The target was the large ribosomal subunit protein eL15 from Tetrahymena thermophila: MGAYKYLEELWRKKQSDLMSFILRLRTWEYRQLPVIHKASRSSRPDKARKLGYKNKDGYAIWRVRVRRGGRKRPVSKGIVYGKPSSVGINQLKFARNLRSCAEERVGKRVPELRVLNSYWVGQDGTYKFYEVILADPSHNAIRNDPRINWICESAHKHRELRGLTSAGRKGRGLRVKGHRAKSLRTSRKGNWRARQMLKLRRYR

The starting design was a 67-residue minibinder: SREELEAEFARLRREWYAAIDRGEVTAELLQQIIDVMERMIEAGFGEDLIREIIQAVRDMMKIVRAQ

Modelled complex:
């Protein structure tokens, strides 16, 4: 455990130039490909496995690039009137994070598959590149695997559109806990539980 | 020999960055990158990441050859 962490730190330091180089190579390659395309393999297999990907039939990885930056205020051509502090054309930010946007775009492109998760694979000054893990809910390898067959249920349709993926939960603030989460609880049961006295517990 | 390989890799990195800026990525440049990477594995520079680079360059080679 400790020796592995020490070796990992040495490896990371010695590989800095190589890591920068591979990221630049991948960024160039992905810019040449369509905006949304199926990947033949994961660019980050360790990350994909941590997020639930298995290298078997029924799983797919799709790569997508998303333009960086905030939301541009939709204004007409010509002069934008008002005080400089209120003009704010390039100051607005989109409500959802870019990773969640990437998942939505892939889910729309490939509606027959269910979005499981996603991860960053690279960026340049213009784009961020993500890989999205999807599972086929009709494939027997998915339906028969107890680790993933939950995604086949109708309750898990279009998770990426409802903000139920990891990226969506992060963008909704649902990853915070404790007193900071009071205003962010979105379920009636969660709100009711928070208002009850300390001794009112639902064991199970 | 390791210092010579590191210098050659540094030269190829600069050449690669320049090729990207010009929009002139060639199969010959990509093959040179593969050749240096393979020699770096033989010289003991660490295998895992270098093999990932080689695979990425081979994927790029398919794109360049399709043009």
């Amino acid at each position: 455990m400790g020796a592995y962490k020490y070796l990992e730190e040495l490896w990371r330091k010695k590989q800095s130039d190589l890591m920068s180089f591979i990221l630049r190579l991948r960024t160039w390659e992905y810019r040449q490909l369509p905006v949304i395309h199926k990947a033949s393999r994961s660019s980050r297999p360790d990350k994909a496995r941590k997020l639930g990907y298995k290298n078997k039939d029924g799983y797919a990885i799709w790569r997508v690039r998303v333009r960086r930056g905030g939301r541009k205020r939709p204004v007409s051509k010509g002069i934008v009137y008002g005080k400089p502090s209120s003009v704010g054309i390039n100051q607005l930010k989109f409500a959802r994070n870019l990773r969640s946007c990437a998942e939505e775009r892939v889910g729309k492109r490939v509606p027959e598959l269910r979005v499981l998760n996603s991860y960053w694979v690279g960026q340049d000054g213009t784009y961020k590149f993500y890989e999205v893990i999807l599972a086929d809910p009709s494939h027997n390898a998915i339906r028969n695997d107890p680790r993933i067959n939950w995604i086949c249920e109708s309750a898990h349709k279009h998770r990426e559109l409802r903000g139920l993926t990891s990226a969506g939960r992060k963008g909704r603030g649902l990853r915070v806990k404790g007193h900071r989460a009071k205003s962010l609880r979105t379920s009636r049961k969660g709100n009711w539980r928070a208002r009850q006295m300390l001794k009112l517990r639902r064991y199970r | 020999s390791r210092e010579e390989l590191e210098a050659e890799f540094a030269r190829l990195r600069r050449e690669w960055y320049a090729a990207i800026d010009r929009g002139e990525v060639t199969a010959e440049l990509l093959q040179q990158i593969i050749d240096v990477m393979e020699r770096m594995i033989e010289a003991g520079f660490g295998e895992d990441l270098i093999r990932e680079i080689i695979q990425a360059v081979r994927d790029m080679m398919k794109i360049v050859r399709a043009q």

The site was largely helical, with target Leu18, Phe21, Ile22, Leu25 and Trp28 forming a hydrophobic strip bordered by target Arg24, Arg26, Glu29 and Arg41. The binder covered it mainly with helices 1 and 3.

All structures and binding outcomes here were predicted by computer, not measured. Each variant was built on the best design so far, called the reference, and compared with it. Residues belong to the binder unless marked as the target's.

## Variant 1: position 25

Introducing Val25→Leu improved predicted binding. This loop residue lay against target Trp28 before and after, and the longer leucine probably covered the indole ring better. Trp16 also shifted from target Trp28 to target Arg24, Ala56 met target Leu25, and Glu6 formed a salt bridge with target Lys14. This variant became the reference.

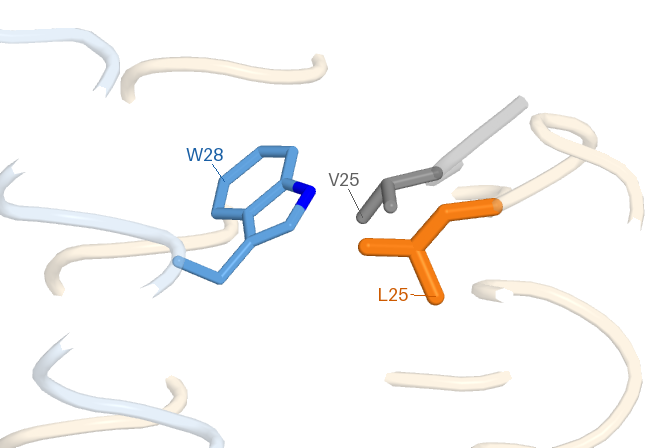
Val25→Leu beside target Trp28, with the old side chain gray, the new one orange and the target's residues blue. Throughout, dashed lines are the polar contacts of just the one model drawn; only those that persist from model to model count as bonds in the text.

## Variant 2: positions 6 and 17

Under Glu6→Gly and Tyr17→Thr, the modelled interface became weaker. Glycine gave up the salt bridge to target Lys14. Further along helix 1, tyrosine had rested on target Phe21 and Arg24, whereas threonine only hydrogen-bonded to that arginine. Either loss could have contributed.

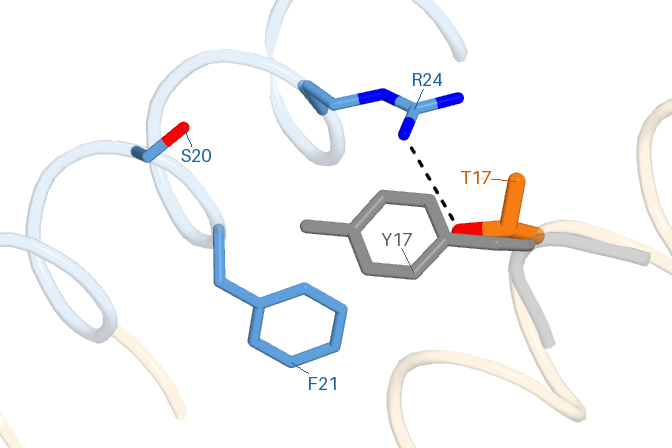
Tyr17→Thr with target Ser20, Phe21 and Arg24.

## Variant 3: positions 53 and 59

Ile53→Met and Asp59→Arg produced weaker predicted binding. On helix 3, methionine kept isoleucine's contacts with target Leu18 and Ile22 but lost target Phe21. Arginine turned a repulsion with target Glu29 into a salt bridge, at the price of aspartate's bridge to target Arg41. Poorer central packing may have outweighed any electrostatic gain.

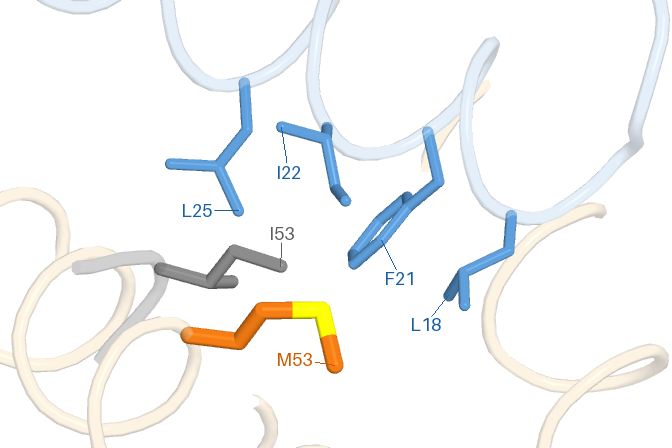
Ile53→Met with target Leu18, Phe21, Ile22 and Leu25.

## Variant 4: positions 17 and 52

Introducing Tyr17→Gln and Glu52→Phe brought a decline in computed binding. Glutamine exchanged the ring's packing for a hydrogen bond to target Arg24. Phenylalanine reached target Leu7 and Pro45, but glutamate's salt bridge to target Arg26 was gone. The new contacts apparently did not repay the old.

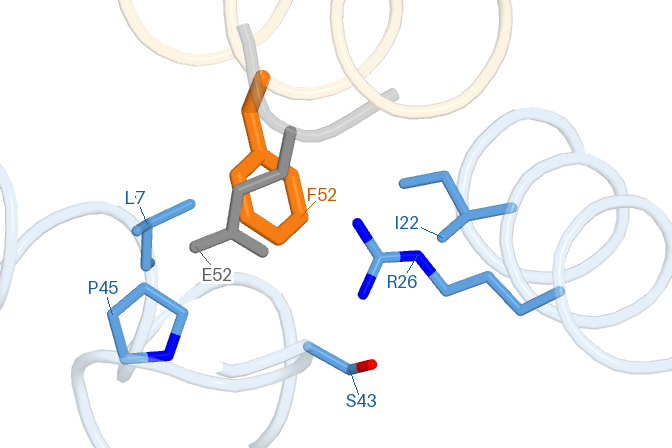
Glu52→Phe with target Leu7, Ile22, Arg26 and Pro45.

## Variant 5: positions 17, 56 and 60

Under Tyr17→Gln, Ala56→Asp and Met60→Trp, the predicted interface became far weaker. No reliable complex emerged, so new contacts could not be read. Ala56 had touched target Leu25, and Met60 target Leu25 and Trp28. Burying a charge or a bulky ring there could each have been disruptive.

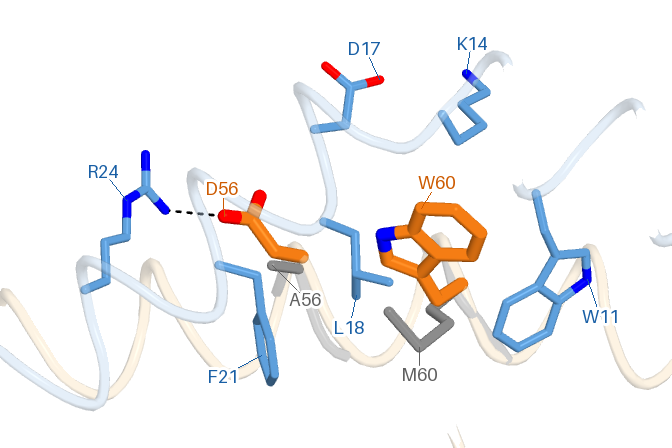
Met60→Trp and Ala56→Asp, with the old binder laid onto the new pose near target Trp11, Leu18 and Phe21.

## Variant 6: positions 9, 60 and 63

Phe9→Ile, Met60→Val and Ile63→Gln produced much weaker predicted binding. The binder could not be placed with confidence. Phe9 had covered target Leu18 and Phe21, while Met60 and Ile63 had both met target Trp28. Nonpolar surface was thus trimmed at both ends of the strip, though no single change could be blamed.

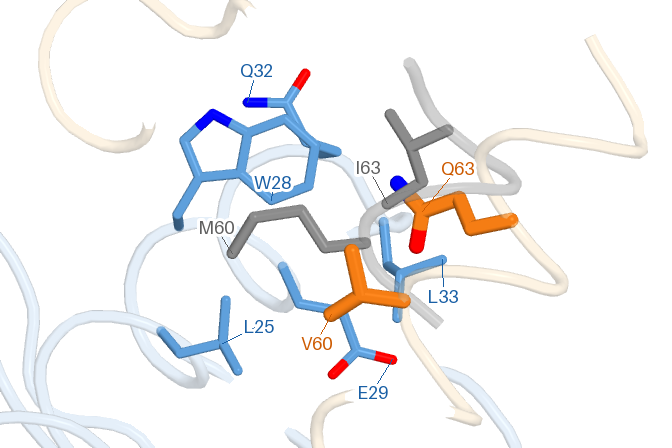
Ile63→Gln and Met60→Val with target Leu25, Trp28, Glu29 and Gln32.

## Variant 7: positions 20 and 55

Introducing Ile20→Met and Gln55→Glu lowered predicted binding. Methionine sat against target Trp28 as isoleucine had. Glutamine had leaned on target Arg41, but glutamate only grazed it, despite their opposite charges. Ile63 also lost target Gln32. These modest differences did not clearly explain the decline.

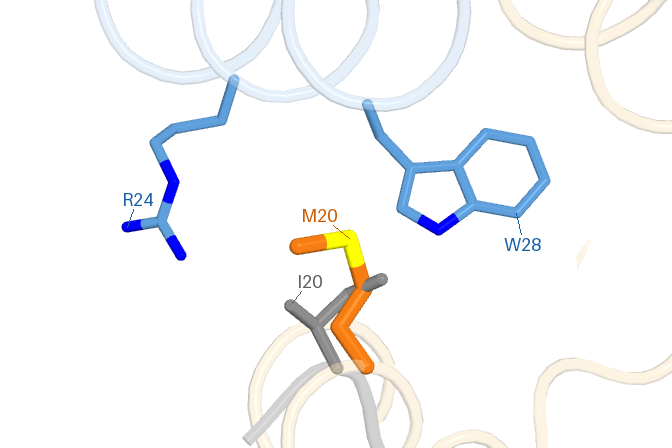
Ile20→Met with target Arg24 and Trp28.

## Variant 8: positions 17, 52 and 53

Under Tyr17→Glu, Glu52→Asp and Ile53→Val, the modelled interface stayed about as strong. Glu17 replaced aromatic packing with a salt bridge to target Arg24. The shorter Asp52 no longer bridged to target Arg26, and Val53 kept target Phe21 and Ile22 but lost target Leu18. Gains and losses may have cancelled, and the reference stood.

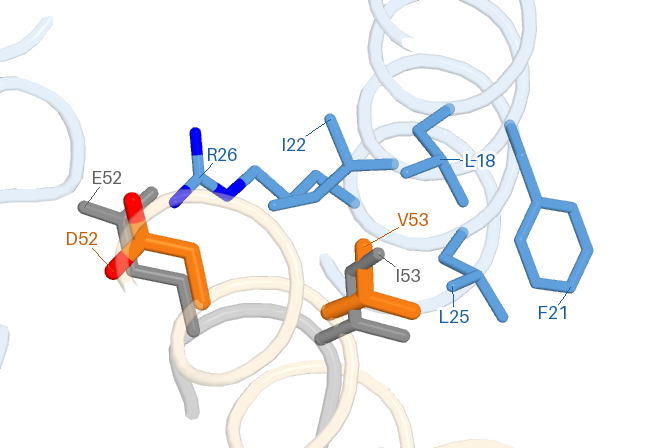
Ile53→Val and Glu52→Asp with target Leu18, Phe21, Ile22 and Arg26.

## Variant 9: positions 25, 49 and 60

Leu25→Val, Leu49→Tyr and Met60→Trp produced far weaker computed binding. There was no trustworthy pose to inspect. The variant undid the favorable loop change and enlarged two interface residues on helix 3, including Leu49, which had nestled against target Leu18, Met19 and Ile22. Crowding was a plausible cause.

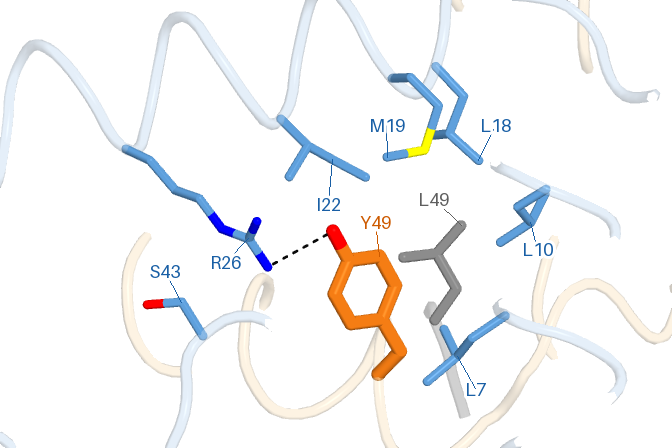
Leu49→Tyr with target Leu18, Met19 and Ile22.

## Variant 10: position 55

Introducing Gln55→Trp probably reduced predicted binding. Tryptophan lay against target Arg41, as glutamine had, so the larger ring found no new partner. Elsewhere, contacts came and went, with Glu6 losing target Lys14 and Ile63 losing target Trp28, but no clear explanation emerged.

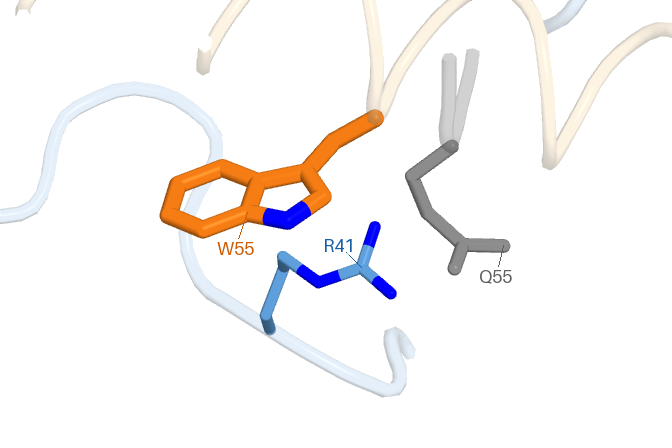
Gln55→Trp beside target Arg41.

## Variant 11: position 60

Under Met60→Trp alone, the predicted interface became far weaker. Flexible methionine had fitted against target Leu25 and Trp28, while tryptophan left no dependable pose, suggesting that its rigid rings lacked room. This change could have sufficed to spoil variants 5 and 9, so those said little about their other changes.

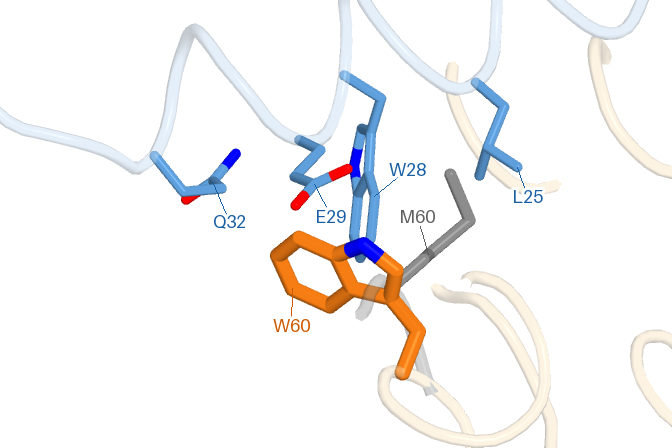
Met60→Trp with target Leu25, Trp28, Glu29 and Gln32.

## Variant 12: positions 16, 52 and 60

Trp16→Tyr, Glu52→Val and Met60→Tyr produced much weaker modelled binding. The docking became uncertain. Trp16 had spanned target Phe21, Arg24 and Leu25, and Glu52 had paired with target Arg26. A smaller ring, a missing charge and another aromatic at position 60 were all possible causes.

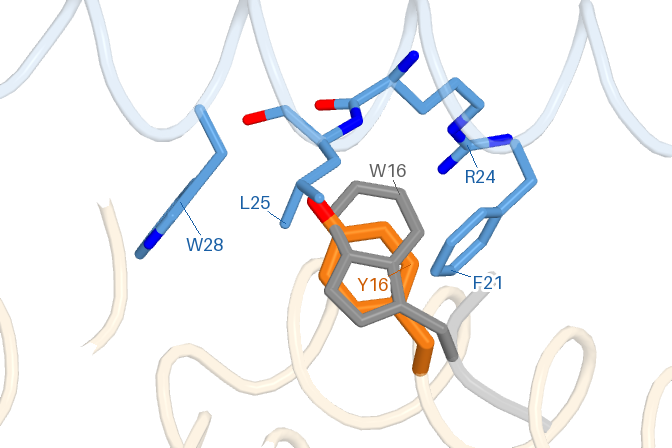
Trp16→Tyr with target Phe21, Arg24, Leu25 and Trp28.

## Variant 13: positions 53 and 55

Introducing Ile53→Phe and Gln55→Glu brought a steep decline in predicted binding. No convincing arrangement remained. Since variant 7 had held a pose with Glu55, suspicion fell on phenylalanine, which may have overfilled isoleucine's place among target Leu18, Phe21 and Ile22.

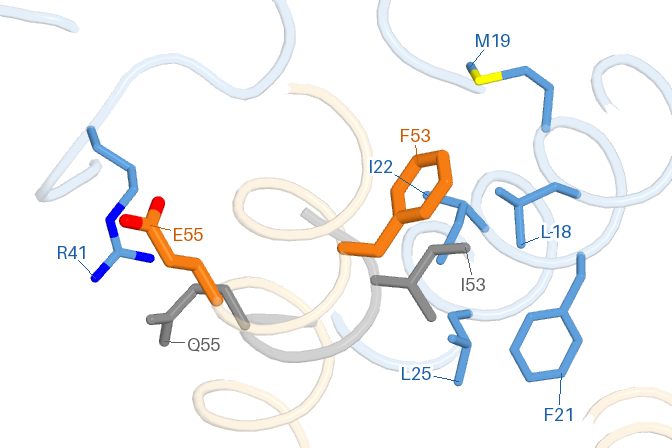
Ile53→Phe and Gln55→Glu with target Leu18, Phe21, Ile22 and Arg41.

## Variant 14: positions 46, 60 and 63

Under Gly46→Asp, Met60→Val and Ile63→Val, the modelled interface became stronger. In a loop, Asp46 brushed target Gln15, where glycine had made no lasting contact. Val60 retained target Leu25 and Trp28, and Val63 kept target Trp28 and Gln32 while leaving target Glu29.

Ala56 gained target Ile22 and Val64 gained target Trp28, although Glu52 lost its salt bridge. Smaller side chains may have let helix 3 settle closer. Val60 was evidently acceptable here, which pointed to its companions, or the combination, in variant 6. All three changes entered the reference.

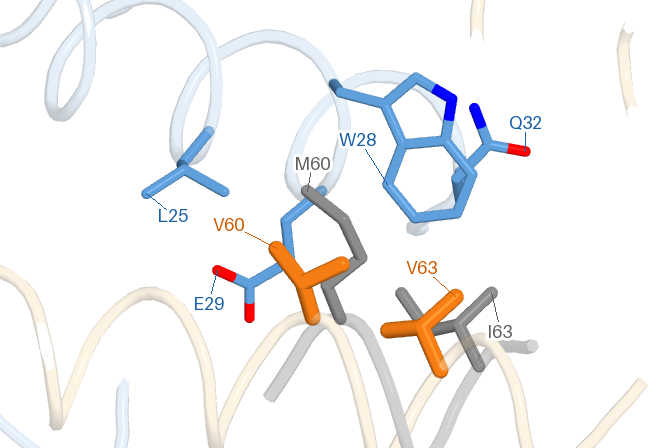
Ile63→Val and Met60→Val with target Leu25, Trp28, Glu29 and Gln32.

## Variant 15: positions 20 and 50

Ile20→Arg and Ile50→Tyr produced slightly tighter predicted binding. Arginine preserved the contact with target Trp28 but brought its positive charge near target Arg24. Tyrosine reached target Leu18, where isoleucine had lacked a stable partner, and Glu52 regained its bridge to target Arg26. These gains perhaps just outweighed the repulsion and the loss of contacts with target Lys14 and Met19. Both changes were carried forward.

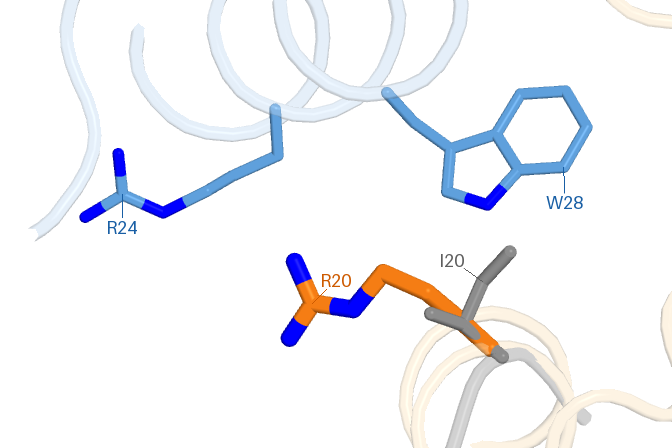
Ile20→Arg with target Arg24 and Trp28.

## Variant 16: positions 13, 49 and 56

Introducing Arg13→Trp, Leu49→Trp and Ala56→Met sharply reduced computed binding. Arg13 had touched target Phe21, Leu49 target Leu18, and Ala56 target Ile22 and Leu25. Added bulk may have held the surfaces apart, but the new pose was too uncertain to show it.

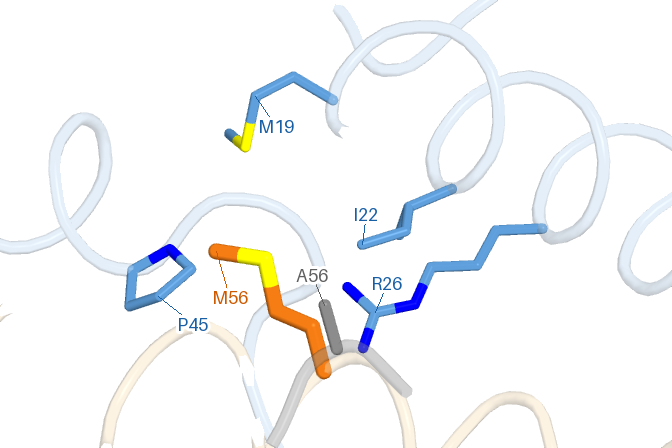
Ala56→Met, with the old binder laid onto the new pose near target Met19, Ile22, Arg26 and Pro45.

## Variant 17: positions 55 and 60

Under Gln55→Glu and Val60→Trp, the predicted interface became far weaker. Gln55 had met target Arg41, and Val60 target Leu25 and Trp28, but their replacements gave no credible complex. As in variant 11, tryptophan was probably too large.

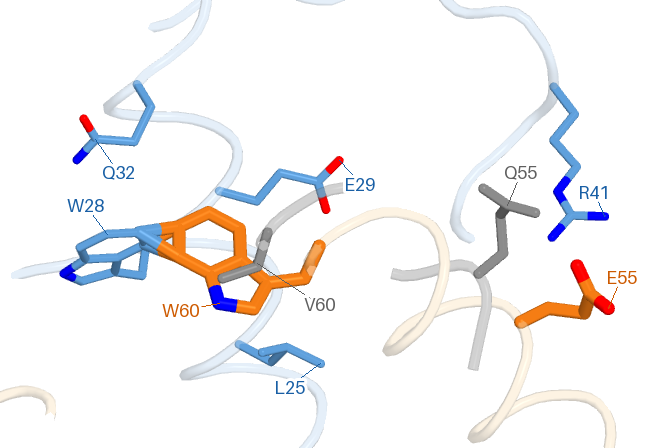
Val60→Trp and Gln55→Glu with target Leu25, Trp28 and Arg41.

## The best design and its lessons

Variant 15 was best overall, with far better predicted binding than the start. It carried Ile20→Arg, Val25→Leu, Gly46→Asp, Ile50→Tyr, Met60→Val and Ile63→Val.

Its sequence was: SREELEAEFARLRREWYAARDRGELTAELLQQIIDVMERMIEAGFDEDLYREIIQAVRDVMKVVRAQ

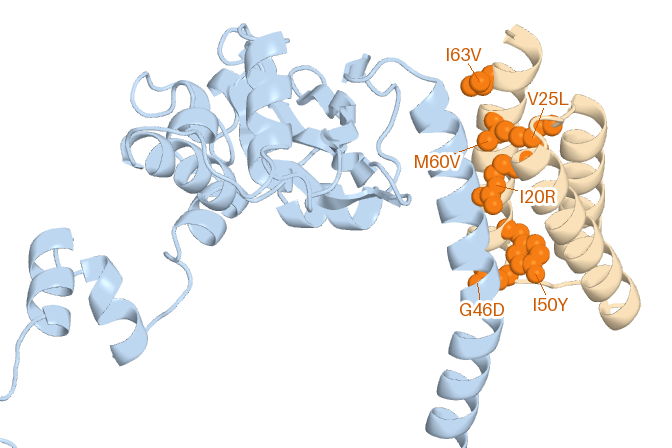
The final complex, with the target pale blue, the binder pale orange and side chains that differ from the start as orange spheres.

The predictions favored aromatic residues on helix 1, with Phe9, Trp16 and Tyr17 around target Phe21, and compact nonpolar residues on helix 3, with Ile53, Ala56, Val57 and Val60 along the hydrophobic strip. Leu49 and Tyr50 covered target Leu18 at one end. At the other, Arg20, Leu25, Val63 and Val64 surrounded target Trp28, with leucine at 25 the only change shown to help alone. At the edges, the best design paired Glu52 with target Arg26 and Asp59 with target Arg41, and kept glutamine at 55.

The predictions argued most clearly against tryptophan at 60. Combined changes also cast doubt on tyrosine there, methionine or phenylalanine at 53, threonine or glutamine at 17, glutamate at 55, and extra bulk at 49 and 56.